# Mutations in a minibinder for cellulose synthase

The target is cellulose synthase from Burkholderiaceae, possibly a single domain of it.

Target sequence: MAKQKLTILAIASTSGISKKSGLPFEIRTAHCVLTQHSEAGGEQVVVGTINLPREFKDIQPGDYLAEFSFGMGYGQDQGRLVPQIVSLSAFGAAKPQPKAA

Starting binder: SKKERLRGFLHRIIRVLREIGEKMSPNDWRRLASILRARAMVQAPKGARFLRDLADIIDQRVAEGEIDIEELVRRMEDFLRRNQ

Backbone model:
């Protein structure tokens, strides 16, 4: 599985109580830059957002090599296969570090 | 702290722009401007104003077809120096 460079610039959190289930929820969204290698020989850049699965609750902004799989979308994307992060490996100078409160 | 998060945020953007800014499409630049505005909502007034102003500059340069990466980097570096 090919790894791709993902720079997480910032993480935004939205939380509340689900009207459907009555249970609390938290959605963490990464604002990020993805760099992809094309097999045709070029680099492609995409600036955007992707939700962070709960497995990555401790992830901080920084540079990562990311692997993606497909999963079920939510809301407007329900019923569609969308990319999901399977792994994140920190690289370069940016290691996850605790931030001052 | 808000100050430490803003510094980290700006340093990451500077690094990205230096490495791959020339490959960003107009839509990528507009999305970056949107990210700057979103981050401004959680910053103190001085940081928030800087981020909104930077986003406005980006949108203006995208409309003109004249993104100057080095100028954007210098604006962020100047802000970081003035606001340690």
């Amino acid at each position: 599985m090919a790894k791709q460079k993902l720079t997480i610039l910032a993480i935004a959190s939205t939380s509340g109580i689900s009207k459907k289930s009555g249970l609390p929820f938290e959605i963490r969204t990464a604002h990020c830059v993805l760099t992809q290698h094309s097999e045709a020989g070029g680099e492609q850049v995409v600036v955007g957002t992707i939700n962070l699965p709960r497995e990555f609750k401790d992830i901080q902004p920084g540079d990562y090599l990311a692997e993606f799989s497909f999963g079920m979308g939510y809301g407007q994307d329900q019923g569609r296969l969308v990319p999901q992060i399977v792994s994140l490996s920190a690289f370069g100078a940016a290691k996850p570090q605790p931030k001052a409160a | 702290s808000k100050k430490e998060r803003l510094r980290g945020f700006l340093h990451r953007i500077i690094r990205v722009l230096r490495e791959i800014g020339e490959k960003m499409s107009p839509n990528d630049w507009r999305r970056l401007a949107s990210i700057l505005r979103a981050r401004a909502m959680v910053q103190a007034p001085k940081g928030a104003r800087f981020l909104r102003d930077l986003a406005d500059i980006i949108d203006q340069r995208v409309a003109e077809g004249e993104i100057d990466i080095e100028e954007l980097v210098r604006r962020m570096e100047d802000f970081l120096r003035r606001n340690q």

All structures and effects described here come from computation, and none has been measured in an experiment.

## F9Y

Binder residue F9, in helix 1, rests against L9 and A10 of the target. The predicted effect of replacing it with tyrosine is negative, so the starting binder remains the parent. Y9 touches the same residues, and its hydroxyl may be poorly accommodated beside these nonpolar side chains.

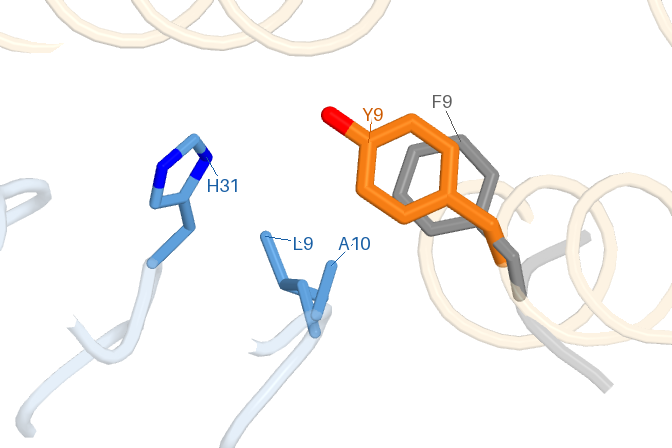
F9Y beside target L9, A10 and H31, with the old side chain gray, the new one orange and target residues blue. Throughout, dashed lines are the polar contacts of just the one model drawn; the text counts only contacts that most of the models share.

## I20Q

In helix 1, I20 contacts target V45. Glutamine here has a positive predicted effect, and this design becomes the parent. Q20 keeps the contact, while binder K23 now reaches target V45 and binder R39 forms a hydrogen bond to the backbone of target I11. The gain may come from these adjustments, or from glutamine suiting a helix better than the β-branched isoleucine.

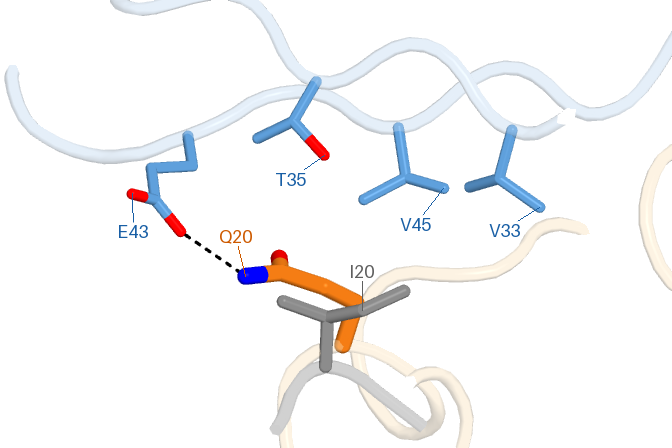
I20Q with target V33, T35, E43 and V45.

## I35Y

I35, in helix 2, lies against target H31. With tyrosine in its place, the predicted effect is strongly negative, and the mutation is dropped. The binder can no longer be placed reliably on the target, perhaps because the ring is too large for the space.

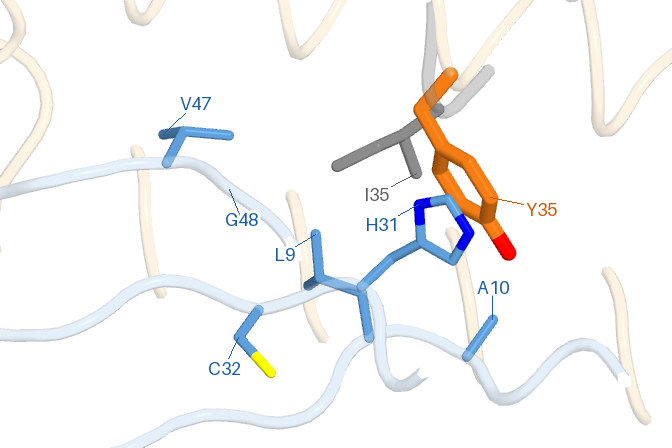
I35Y among target L9, A10, H31, C32, V47 and G48.

## R15K

R15 in helix 1 forms a salt bridge with target D63. Lysine leaves the prediction essentially unchanged, and the parent keeps arginine. K15 makes the same bridge, suggesting that either positive group serves.

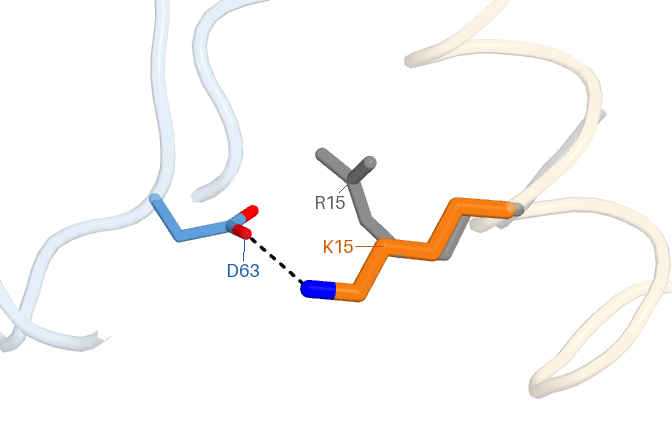
R15K next to target D63.

## K23Y

The helix 1 residue K23 touches target E43 and V45 and pairs with the charge of E43. The predicted effect of tyrosine is neutral, so K23 stays. Y23 touches only V45, while binder Q20 gains a hydrogen bond to target T35, which may offset the lost salt bridge.

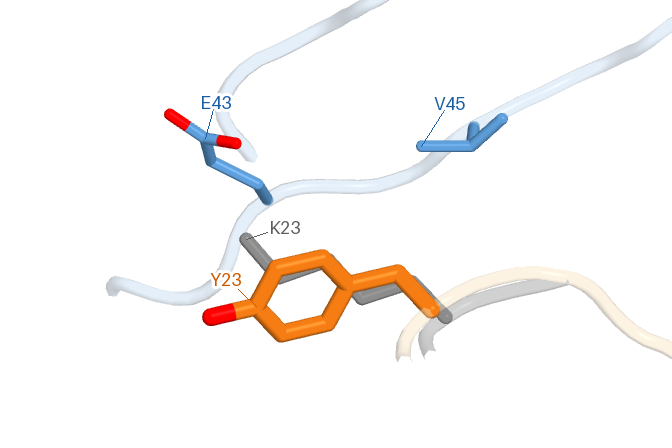
K23Y with target E43 and V45.

## I35V

Valine shortens binder I35, the neighbor of target H31, by one carbon. This design is set aside because its predicted effect is negative. V35 still meets H31, but binder R39 loses its hydrogen bond to the backbone of target I11. With both a larger and a smaller residue faring worse, position 35 appears to need a close fit.

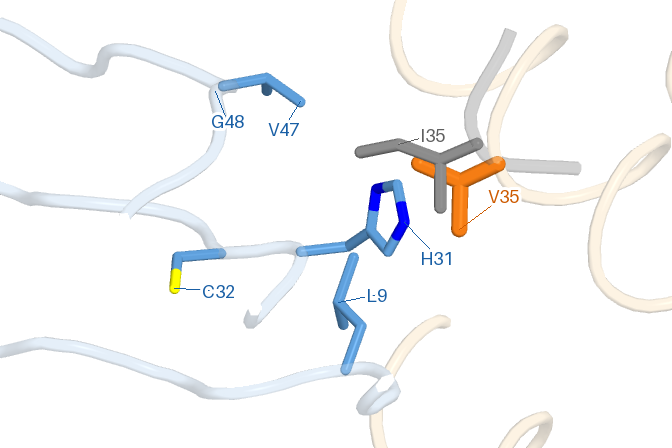
I35V among target L9, H31, C32, V47 and G48.

## Q20E

Glutamate adds a negative charge at binder position 20, where glutamine contacts target V45. The predicted effect is negligible, and the parent stands. E20 forms a salt bridge with target K5, hydrogen-bonds to T35 and touches both T35 and V45. These gains may be canceled by the like charge of nearby target E43 and the loss of the bond between binder R39 and target I11.

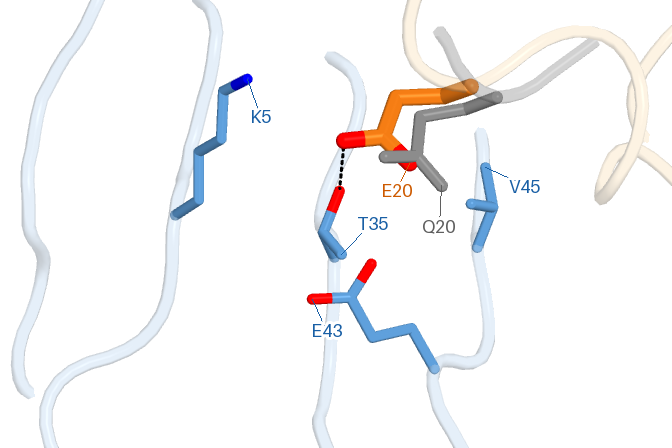
Q20E with target K5, T35, E43 and V45.

## R12V

From helix 1, R12 hydrogen-bonds to the backbone of target L9 and lies against L9 and P61. Mutation to valine has a large negative predicted effect and is rejected. The modelled complex is too uncertain to show new contacts. A short nonpolar side chain cannot supply arginine's hydrogen bond and probably lacks the reach to replace its packing.

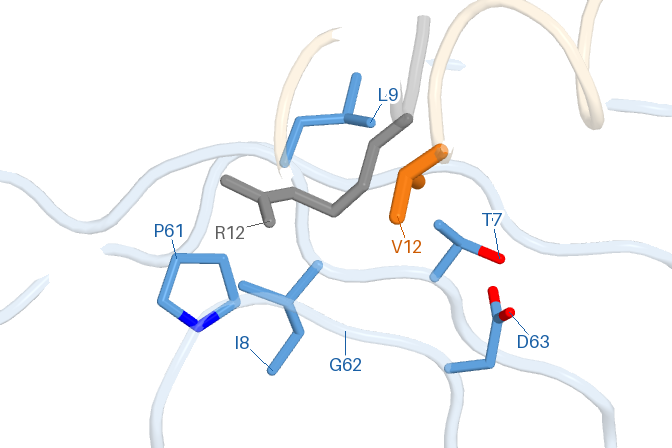
R12V near target T7, I8, L9, P61, G62 and D63.

## K23L

Leucine replaces binder K23, which contacts target V45 and forms a salt bridge with E43. The predicted effect is positive, and L23 joins Q20 in the parent. Leucine gives up the bridge but touches both target residues, and binder Q20 gains a hydrogen bond to target T35. That bond also appears in the neutral K23Y design, so leucine's advantage more likely lies in its fit against both E43 and V45.

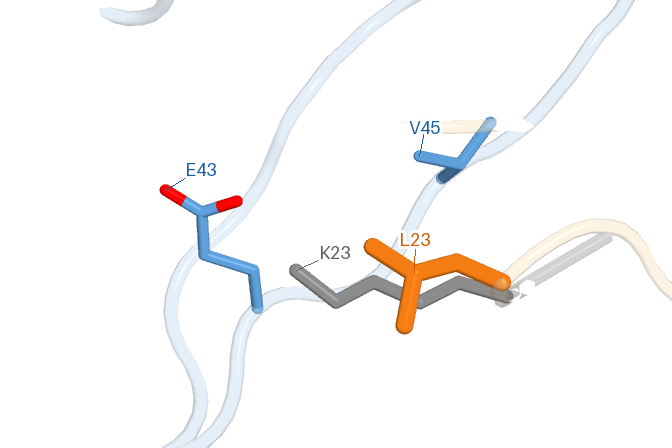
K23L with target E43 and V45.

## R39E

In the current parent, R39 of helix 2 rests on target A10. Reversing its charge with glutamate gives a positive predicted effect, and the mutation is carried forward. E39 only grazes A10, while binder R5 gains a hydrogen bond to the backbone of target I11. The benefit may therefore be indirect, since the contacts of E39 itself do not explain it.

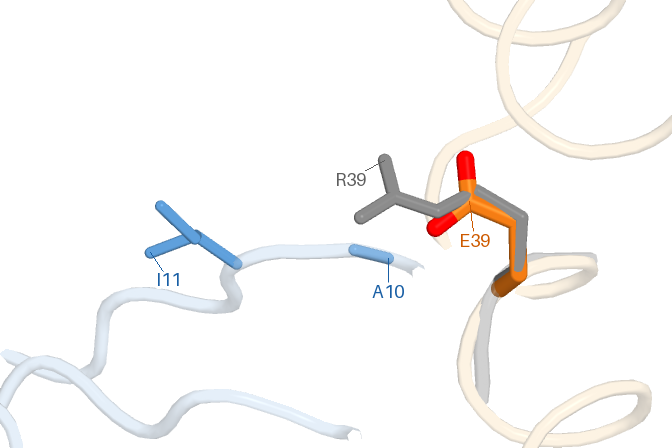
R39E beside target A10 and I11.

## R15K in the updated parent

Binder R15 still pairs with target D63, and lysine now replaces it alongside Q20, L23 and E39. Once again the predicted effect is neutral, and R15 is retained. The salt bridge persists, supporting the idea that it depends more on charge than on shape.

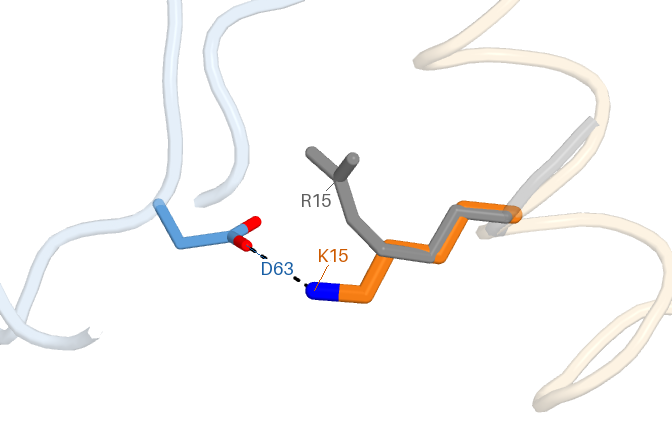
R15K and target D63.

## R31I

R31, in helix 2, contacts target V47 and hydrogen-bonds to its backbone. Isoleucine has no appreciable predicted effect and is not adopted. I31 keeps the contact without the bond, so either the bond contributes little or nonpolar packing compensates.

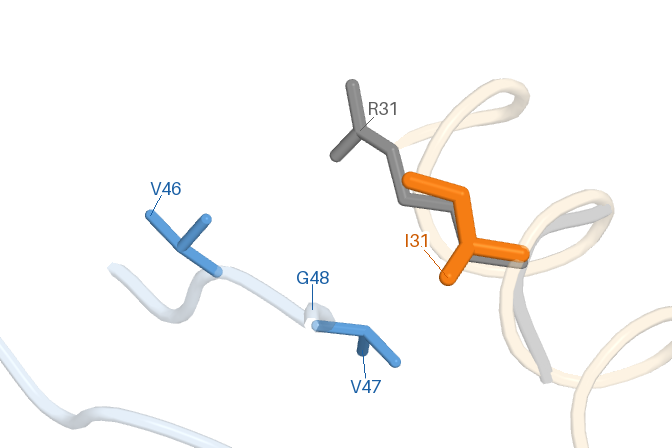
R31I with target V46, V47 and G48.

## D28A

D28 of helix 2 touches target V46 and V47 and makes a hydrogen bond with the V47 backbone. Trimming it to alanine is neutral in its predicted effect, leaving the parent as it is. A28 touches only V47, but binder M24 now meets target V45 and binder I35 meets target L9, possibly making up the difference.

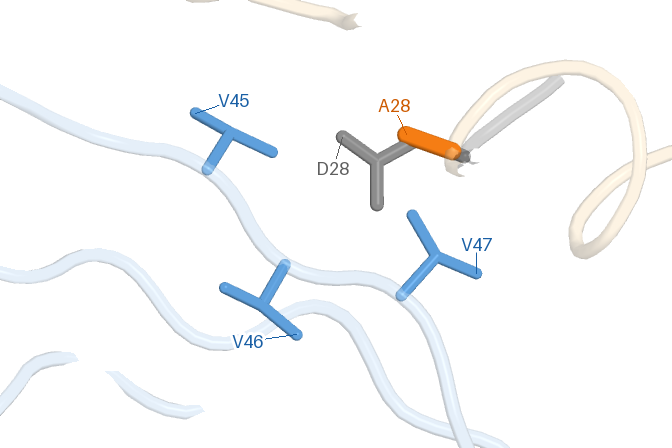
D28A beside target V45, V46 and V47.

## F9E

Glutamate takes the place of binder F9, whose ring lies on target L9 and A10. The prediction hardly moves, and F9 stays. E9 contacts only A10, so the ring seems dispensable in this parent. The contacts do not explain why glutamate is tolerated when tyrosine, in the starting binder, is not.

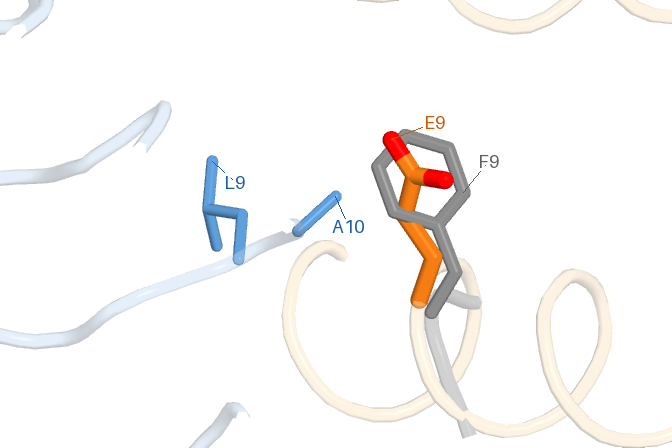
F9E with target L9 and A10.

## D28L

Leucine puts a nonpolar group in place of binder D28, which touches target V46 and V47 and bonds to the V47 backbone. Here the predicted effect is negative, and aspartate is kept. L28 loses the bond but spreads across target V45, V46 and V47, and binder I35 reaches target L9. Since alanine loses the same bond without penalty, leucine's bulk is the likelier problem.

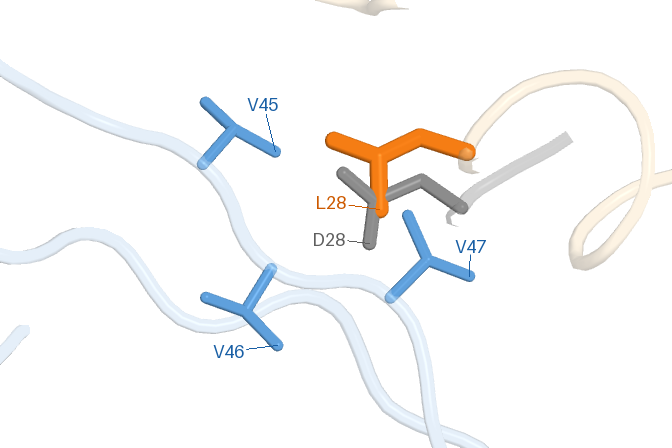
D28L beside target V45, V46 and V47.

## Q20L

Binder Q20 now hydrogen-bonds to target T35 as well as touching V45. When it becomes leucine, the predicted effect is neutral, and the parent is unchanged. L20 keeps only the V45 contact. Glutamate and leucine each match glutamine, which suggests that avoiding isoleucine's β-branch matters more here than polarity.

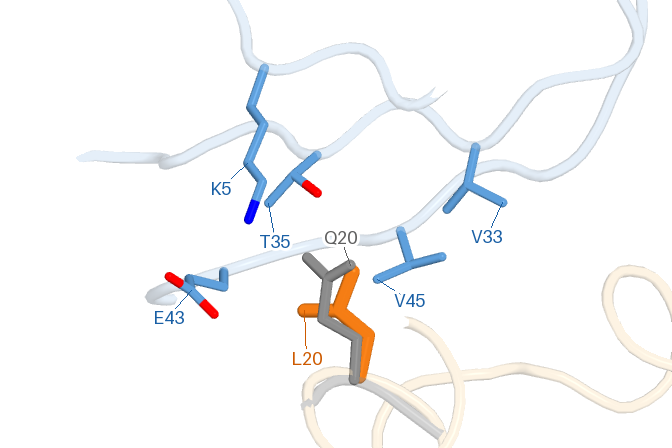
Q20L among target K5, V33, T35, E43 and V45.

## The resulting design: I20Q, K23L and R39E

The best design carries these three mutations. Their combined predicted effect relative to the start is strongly positive, and the interface is modelled with confidence.

Final binder: SKKERLRGFLHRIIRVLREQGELMSPNDWRRLASILRAEAMVQAPKGARFLRDLADIIDQRVAEGEIDIEELVRRMEDFLRRNQ

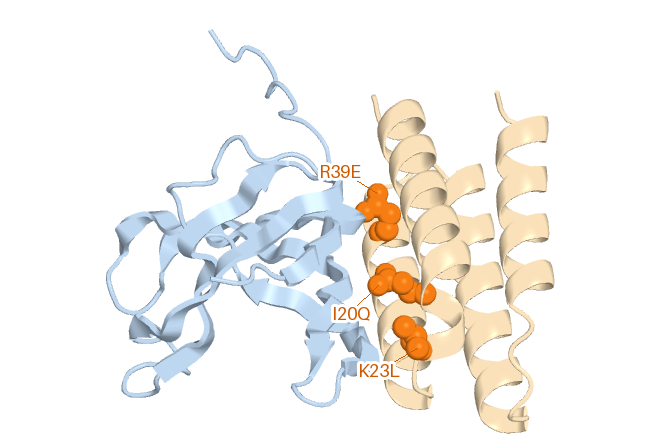
The final complex, with the target pale blue, the binder pale orange and the side chains from I20Q, K23L and R39E as orange spheres.

## What the predictions favor for this target

The target offers a site made mostly of strands, with nonpolar side chains, accessible backbone and a few charges, and two binder helices cover it. The most sensitive binder positions tested are 12 and 35. The predictions favor arginine at 12, reaching the backbone of target L9, and isoleucine at 35, fitted against target H31.

They also favor a residue without a β-branch at binder position 20, leucine at 23 beside target E43 and V45, and glutamate over arginine at 39. Either arginine or lysine at 15 pairs with target D63. The hydrogen bond from either binder D28 or R31 to target V47 can be given up at little predicted cost.

Other modelled contacts remain untested by mutation: binder R5 with the backbone of target I11, binder I13 with target L9, binder V16 with target T7 and V33, and binder E19 with target K5.

The binder mutations to avoid, according to the predictions, are R12V and I35Y above all, followed by I35V, F9Y and D28L.